# Reviewing a Minibinder Against a Euryarchaeal Methyl-Accepting Chemotaxis Protein

The target is a methyl-accepting chemotaxis protein from a Euryarchaeota archaeon, possibly one domain of it.

Target sequence: MSSEQGAKVEPDQHLLTEEEREKILDRTHSLFVWAGHFVPEKEILDGIEVDLRNLVYILRTKKGITEEDREMAHALIRKLGERKRELEARLAHDQITLKLANDLFDEIGGIVKAINALHDVEFSDQLEVDKQAIMNRVKDERRWLHYLEKIKMATKL

Starting binder, the first baseline: MSKEEKKRLLYRKLRELLAEAVREGYSNDEIVEGVEEIAKEVGVNPELARMVAKYVLELQEERGEDLAEYIDYYTNLITEVVEELENQ

This is the structural model for those sequences.
């Protein structure tokens, strides 16, 4: 990192080595940590170019999520997952350049961002159910701890 | 700091923690400890936040979900429950 000479090999002419492949694949487990990733403007799903960012935005901002909206979000999540796995397979097995590998990595990150964004649409009613379930568990534990405190006070001898 | 600003700060720090947890392979105990420390930093009841995180992570495990694909969902769930319980 201290060298100003830098690497002389152009990423678009450099074939991905197995060491580089392993490192990039390991990083796919952390793609979601890249705060700078955005939902891709466009994505190819089943061979059709989709205005993904606009579609995700419309679904996330729609008032009154319908069953049809949830079904669409679910279908998009499935198709995005299929696309993500396709790109991961290329990254894992194909003889590709380092530039293409980095492009695949960035596209995978954008897809994961889109999937995360769509879960709010698919699970909008689920969030309220889960909130109540977690709150009930916490309240029950707090009641038990309070009861234990009373027992400790009553048994001090 | 306003309750809204505190909630946004809590969300941001929790999201960063969950992303780190997936990247580094943190155990649930390590995540819960991190949530408790963030709560102290933000000025939220740390024991409350710890309990919420524990039960949320148990829920995530019961569902067999890949946390990496659900970071925003579970971050939101922890944040919303902590906020609501704090307002009681």
């Amino acid at each position: 990192m201290s060298s100003e000479q830098g690497a002389k090999v152009e990423p678009d002419q450099h074939l991905l080595t197995e060491e580089e492949r392993e490192k990039i694949l390991d990083r796919t487990h952390s793609l979601f940590v890249w705060a700078g990733h955005f939902v891709p403007e466009k994505e190819i799903l089943d061979g059709i170019e989709v205005d993904l960012r606009n579609l995700v935005y419309i679904l996330r901002t729609k008032k009154g999520i319908t069953e049809e909206d949830r079904e669409m979000a679910h279908a998009l999540i499935r198709k995005l997952g299929e696309r993500k796995r396709e790109l991961e397979a290329r990254l894992a097995h194909d003889q590709i350049t380092l530039k293409l590998a980095n492009d695949l990595f960035d596209e995978i990150g954008g897809i994961v961002k889109a999937i995360n964004a769509l879960h709010d649409v698919e699970f909008s009613d689920q969030l309220e159910v889960d909130k109540q379930a977690i709150m009930n568990r916490v309240k029950d534990e707090r009641r038990w701890l309070h009861y234990l405190e009373k027992i400790k006070m009553a048994t001090k001898l | 700091m306003s309750k809204e600003e505190k909630k946004r700060l809590l969300y941001r720090k929790l999201r960063e923690l969950l992303a780190e947890a997936v990247r580094e392979g943190y155990s649930n105990d390590e995540i819960v400890e991190g949530v408790e420390e963030i709560a102290k930093e933000v000025g939220v009841n740390p024991e409350l936040a710890r309990m919420v995180a524990k039960y949320v992570l148990e829920l995530q495990e019961e569902r067999g979900e890949d946390l990496a694909e659900y970071i925003d969902y579970y971050t939101n769930l922890i944040t919303e429950v902590v906020e609501e319980l704090e307002n009681q």

Every structure and outcome below was computed by a prediction model; none has been tested by experiment.

## Trial 1: Y to F at position 70, Y to I at position 73

Binding after Y to F at position 70 and Y to I at position 73 was predicted to be weaker, so the baseline stayed. Both positions lie on the binder's helix 4. Y70 had packed against target H119 and F123; F70 kept only a slight touch on F123. Y73 had packed on F123 and L127 and hydrogen-bonded to D130 and the backbone of L127, whereas I73 met only H119. Three backbone hydrogen bonds from binder residues 68, 69 and 72 also vanished. The thinner contact with F123 probably mattered, but the edits cannot be separated.

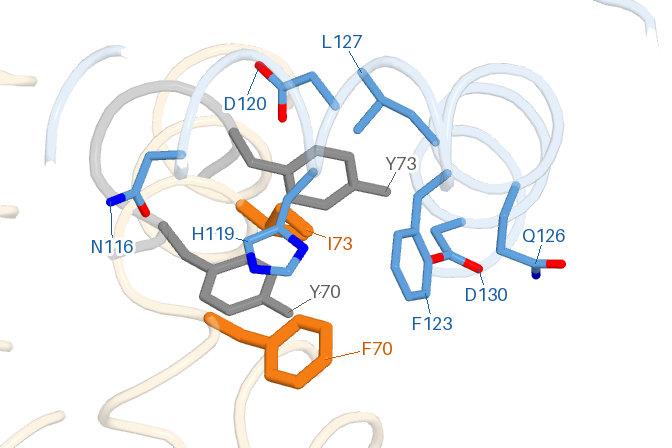
Y to F at position 70 and Y to I at position 73, with old side chains gray, new ones orange and target residues blue, including H119, F123, L127 and D130. Throughout, dashed lines are the polar contacts of just the one model drawn; some don't hold up in repeat predictions, and the text doesn't count them.

## Trial 2: V to P at position 22, L to E at position 77, Q to I at position 88

These three edits yielded a binder that, compared to the baseline, was predicted to grip the target far less firmly. It was not kept. The model could no longer place the binder reliably, so there are no new contacts to read. Before the edits, L77 on helix 4 had packed on target L127, D130 and K131, while V22 on helix 1 and Q88 at the chain's end made only marginal contacts. A proline within helix 1 may have disturbed the fold, and a charge at 77 may have suited L127 poorly; the trial cannot say which counted.

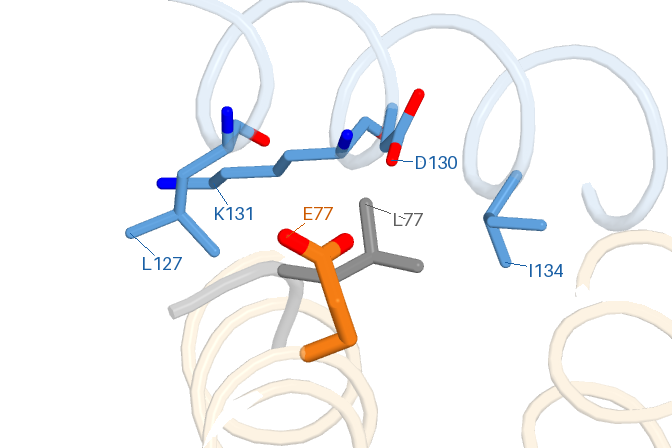
L to E at position 77, near target L127, D130, K131 and I134.

## Trial 3: N to Q at position 45, L to N at position 77

The form of the binder with Q45 and N77 was predicted to grip the target less tightly, and the baseline held. Q45, in a loop, brushed target R142 just as N45 had. N77 kept its packing on L127 but lost D130 and K131. Elsewhere the binder gained packing from L48 on R142 and a salt bridge from E80 to K131, and lost a backbone hydrogen bond from E69 to N116. The likeliest reason is that N is smaller and more polar than L, and so covers less of this surface.

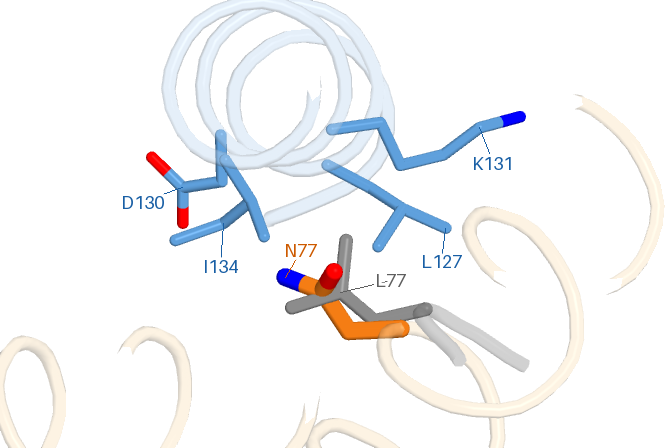
L to N at position 77, near target L127, D130, K131 and I134.

## Trial 4: R to M at position 23, L to N at position 77

Put simply, R to M at position 23 with L to N at position 77 was predicted to make this binder stick to the target much less tightly. The baseline did not change. R23, on helix 1, had packed on target S30, and L77 had made the contacts described above. No dependable pose remained to show what replaced them. N77 had come with a milder loss in trial 3, so M23 may have added to the damage, but the contacts cannot confirm it.

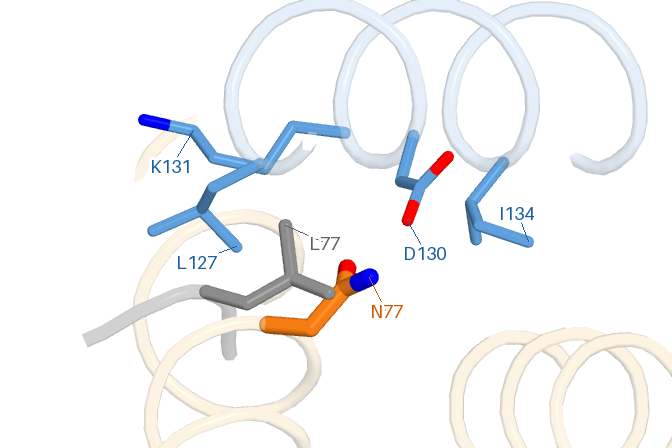
L to N at position 77, near target L127, D130, K131 and I134.

## Trial 5: L to I at position 59, Y to L at position 70

The L to I change at position 59, made with Y to L at position 70, was predicted to hurt binding, and was dropped. On helix 3, I59 still packed on target I134 but no longer on D130. On helix 4, L70 kept H119 and lost F123. E80 gained a salt bridge to K131, while backbone hydrogen bonds from residues 68, 69 and 72 were lost. Losing the tyrosine's aromatic ring beside F123 is a plausible cause, though position 59 changed too.

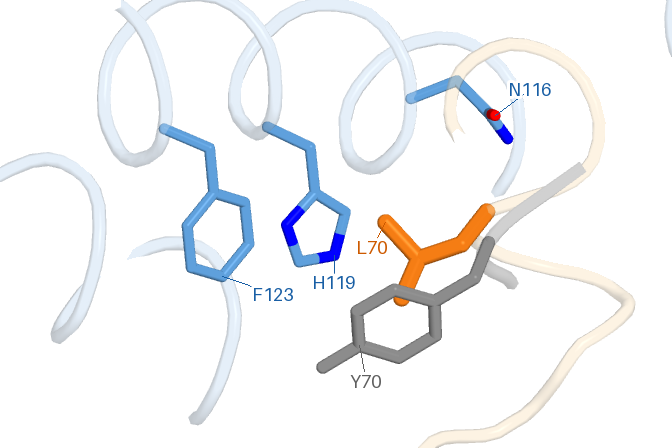
Y to L at position 70, near target N116, H119 and F123.

## Trial 6: E to H at position 69, L to E at position 77

In the variant with H69 and E77, the binder's hold on the target was predicted to be far weaker, so the baseline remained. E69, on helix 4, had formed a salt bridge with target K84, packed on I115 and made backbone hydrogen bonds to N116 and H119. L77 had packed on L127, D130 and K131. The model found no trustworthy placement for the variant. Replacing the acid at 69 gave up the negative charge that had paired with K84, which probably contributed, as may the new charge at 77.

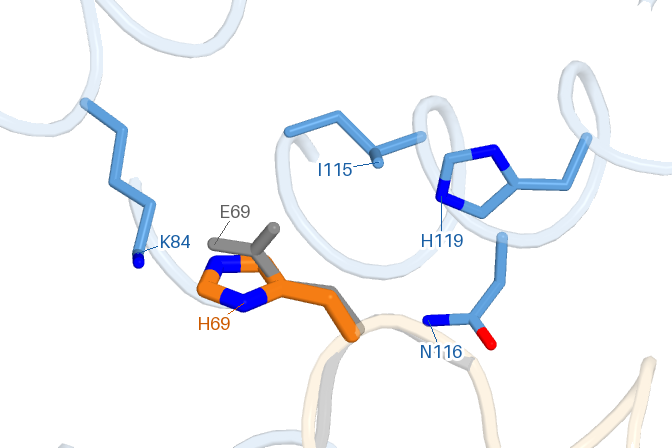
E to H at position 69, with the variant laid onto the earlier design's pose, near target K84, I115, N116 and H119.

## Trial 7: Y to V at position 55, L to E at position 59

Binding after Y to V at position 55 and L to E at position 59 was predicted to be weaker, and neither edit was kept. Both sit on helix 3. V55 still packed on target I134, R137 and V138, but lost Y55's packing on E141 and hydrogen bond to it. E59 kept I134 and gained a salt bridge with R137, yet lost its packing on D130. The new salt bridge evidently did not make up the difference, perhaps because E also put a negative charge near D130.

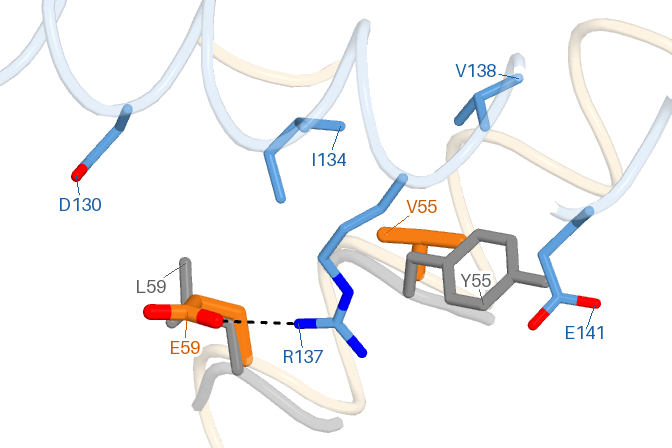
Y to V at position 55 and L to E at position 59, near target D130, I134, R137, V138 and E141.

## Trial 8: E to H at position 65, E to D at position 69

E to H at position 65 and E to D at position 69 yielded a binder that, compared to the baseline, was predicted to grip the target more firmly. It became the new baseline. E65, in the loop before helix 4, had no steady target contact; H65 hydrogen-bonded to E122 and packed on F123. D69 exchanged the salt bridge with K84 for one with R85, packed on I77 and kept its backbone hydrogen bond to H119. Y70 gained a hydrogen bond to H74 and packing on I77, although some other hydrogen bonds were lost. Histidine's ring, able both to hydrogen-bond and to pack, likely suited E122 and F123.

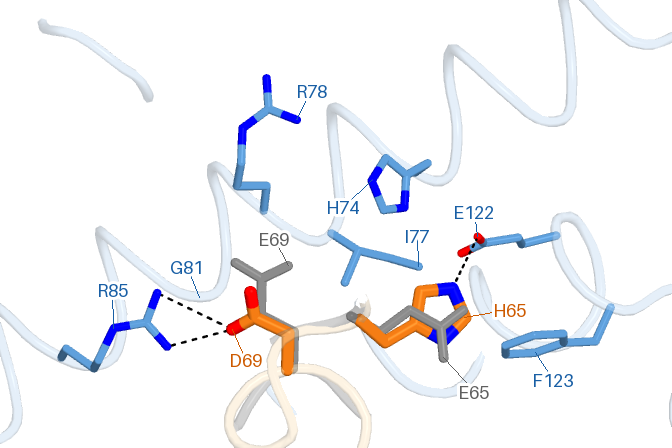
E to H at position 65 and E to D at position 69, with the old binder laid onto the new pose, near target H74, I77, R85, E122 and F123.

## Trial 9: R to K at position 15, Y to A at position 55, H to I at position 65

The form of the binder with K15, A55 and I65 was predicted to grip the target far less tightly, and the baseline stood. R15 on helix 1 had hydrogen-bonded to the backbone of target H29 and packed on L31 and F32; K15 only grazed T28. A55 kept I134 and R137 but lost V138 and E141. I65 lost both E122 and F123. Contact shrank at all three sites, which fits the large drop without ranking the edits.

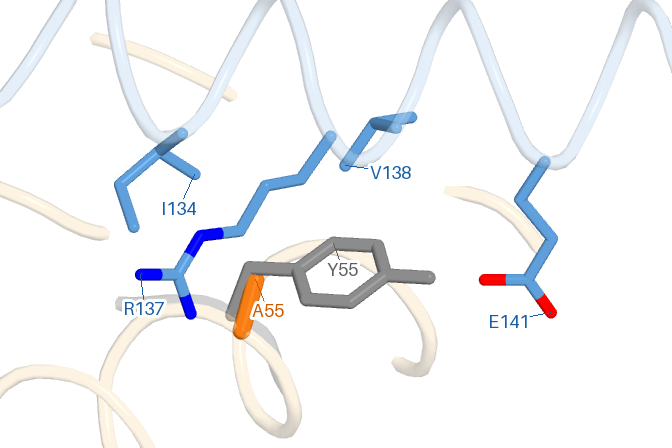
Y to A at position 55, near target I134, R137, V138 and E141.

## Trial 10: V to A at position 32, Q to A at position 60, D to P at position 72

Put simply, these three edits were predicted to make this binder stick to the target more tightly, and all three were carried forward. Positions 32 and 60, on helices 2 and 3, had no steady target contact before or after. On helix 4, D72 had hydrogen-bonded to target N116, while P72 packed on H119 instead. The nonpolar contact with H119 may explain the gain, but an indirect effect of the two alanines cannot be excluded.

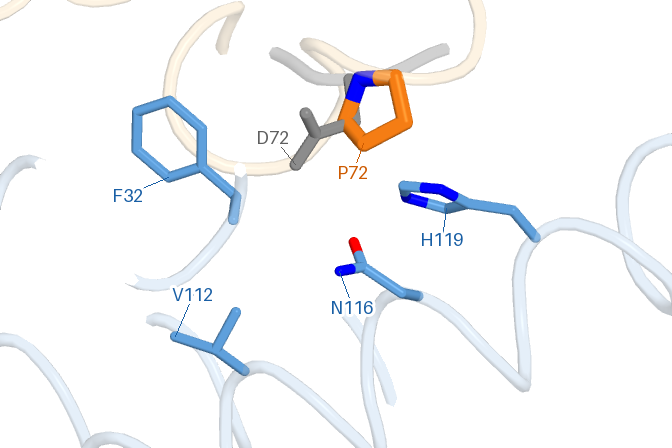
D to P at position 72, near target F32, V112, N116 and H119.

## Trial 11: V to T at position 52, Y to V at position 73

The V to T change at position 52, together with Y to V at position 73, was predicted to help binding, and the pair joined the baseline. On helix 3, T52 kept the same faint contacts with target I134 and V138. On helix 4, Y73 had packed on F123 and L127 and hydrogen-bonded to D130; V73 packed on H119 and F123. H65 gained a hydrogen bond to H74, and E84 packed on K131. A compact, nonpolar side chain may suit the surface beside H119 and F123 better.

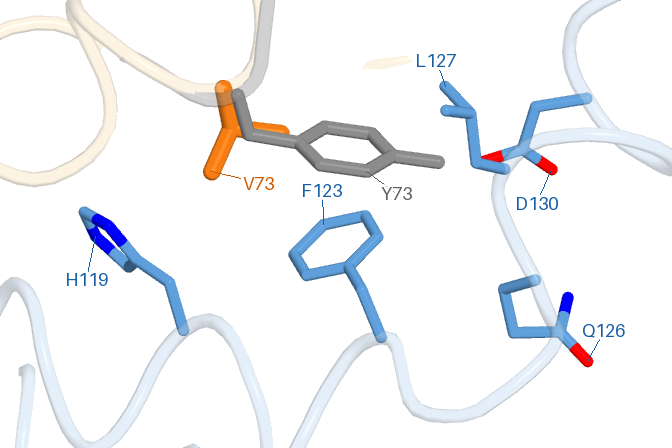
Y to V at position 73, near target H119, F123, L127 and D130.

## Trial 12: E to P at position 62, P to N at position 72, V to T at position 73

In the variant with P62, N72 and T73, the binder's hold on the target was predicted to be far weaker, and the baseline was retained. E62 had only skimmed target R137, P72 had packed on F32 and H119, and V73 on H119 and F123. The model gave no reliable pose for the variant. Proline within helix 3 may have disrupted that helix, while the other two edits put polar groups where nonpolar ones had packed.

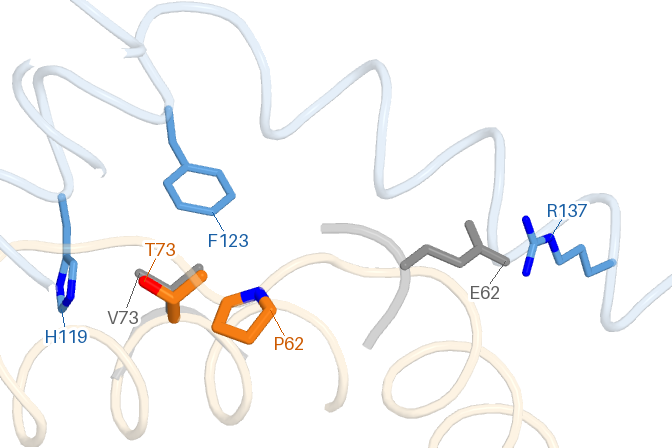
E to P at position 62 and V to T at position 73, with the variant laid onto the earlier design's pose, near target H119, F123 and R137.

## Trial 13: R to W at position 15, R to F at position 63, N to M at position 76

Binding after R to W at position 15, R to F at position 63 and N to M at position 76 was predicted to be far weaker, so the baseline was untouched. R15 had packed on target F32 and V33, R63 on helix 3 had formed a salt bridge with D130, and N76 had made slight contact with L127. The variant's placement was too uncertain to interpret. F63 cannot form that salt bridge, a likely part of the loss.

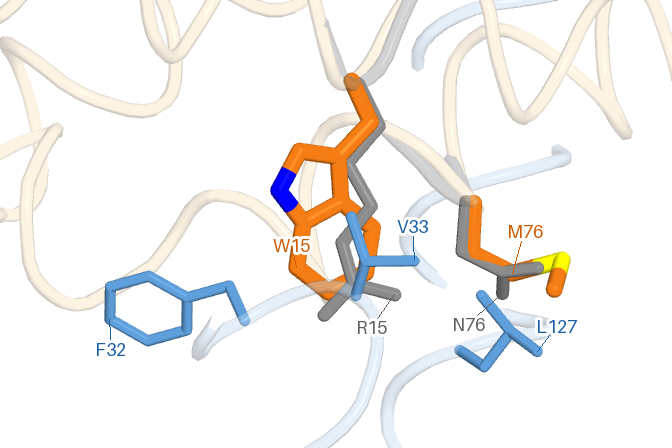
R to W at position 15 and N to M at position 76, with the variant laid onto the earlier design's pose, near target F32, V33 and L127.

## Trial 14: P to L at position 72, V to Y at position 73

P to L at position 72 and V to Y at position 73 yielded a binder that, compared to the baseline, was predicted to grip the target less firmly. Neither was adopted. L72 kept its packing on target F32 but lost H119. Y73 recovered L127 and the hydrogen bond to D130, kept F123 and lost H119. The hydrogen bond from H65 to H74 also disappeared. Reduced contact with H119 from both positions is the simplest explanation.

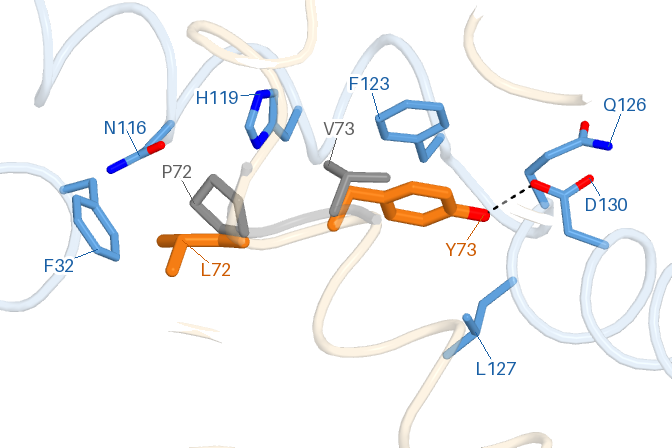
P to L at position 72 and V to Y at position 73, near target F32, H119, F123, L127 and D130.

## Trial 15: Y to K at position 55, E to D at position 58, V to I at position 73

The form of the binder with K55, D58 and I73 was predicted to grip the target about as tightly as before, so the baseline was kept. K55 replaced Y55's hydrogen bond to target E141 with a salt bridge and still packed on I134 and R137, but not V138. D58 lost a faint contact with R137. I73 packed on H119 and F123 just as V73 had. R15 gained packing on L31, while R23 lost a hydrogen bond to H29. K55's positive charge opposite E141 plausibly offset the lost packing.

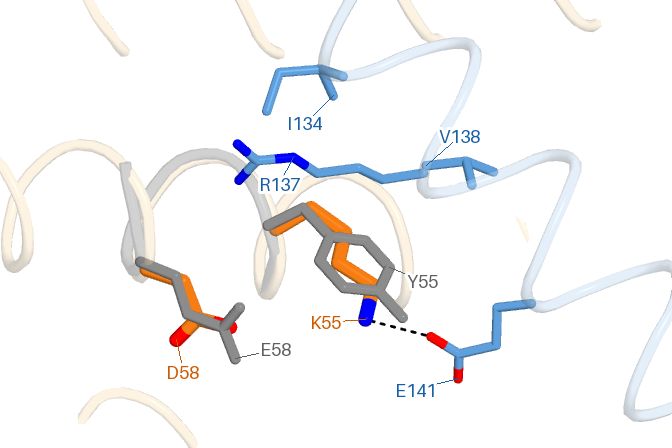
Y to K at position 55 and E to D at position 58, near target I134, R137, V138 and E141.

## The final design

The baseline after trial 11 was the overall best, predicted to bind far more strongly than the start. It carries A32, T52, A60, H65, D69, P72 and V73.

Final binder: MSKEEKKRLLYRKLRELLAEAVREGYSNDEIAEGVEEIAKEVGVNPELARMTAKYVLELAEERGHDLADYIPVYTNLITEVVEELENQ

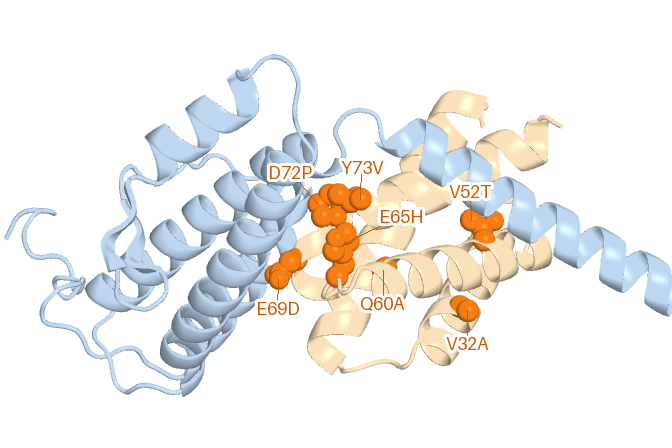
The whole final complex, with the target pale blue, the binder pale orange and the side chains that differ from the start shown as orange spheres.

## What this target wants from a binder

The predictions favor a binder whose helices 3 and 4 carry most of the interface, with support from helix 1. On helix 4, position 70 favors tyrosine, which reaches H74, I77, H119, E122 and F123 on the target; F and L both lost contact there. Position 73 favors a small nonpolar residue against H119 and F123: V did well, and I matched it in the final setting, though not in trial 1's. Proline at 72 adds contact with F32 and H119. Position 77 favors leucine; every trial with E or N there did worse, always alongside another edit.

Acid at position 69 pairs with target R85, and histidine at 65 serves H74, E122 and F123. On helix 3, position 55 wants a side chain that packs on I134 and R137 and also engages E141, as Y and K do and V and A do not. Leucine at 59 and arginine at 63, which pairs with D130, are best kept, as is arginine at 15 on helix 1, though their replacements were never tested alone.

The predictions also advise against proline within helices 1 and 3, despite its success at 72, and against trading broad nonpolar contact for a single new charge pair, as at position 59. Because nearly every trial combined edits, testing these positions one at a time would be the most useful next step.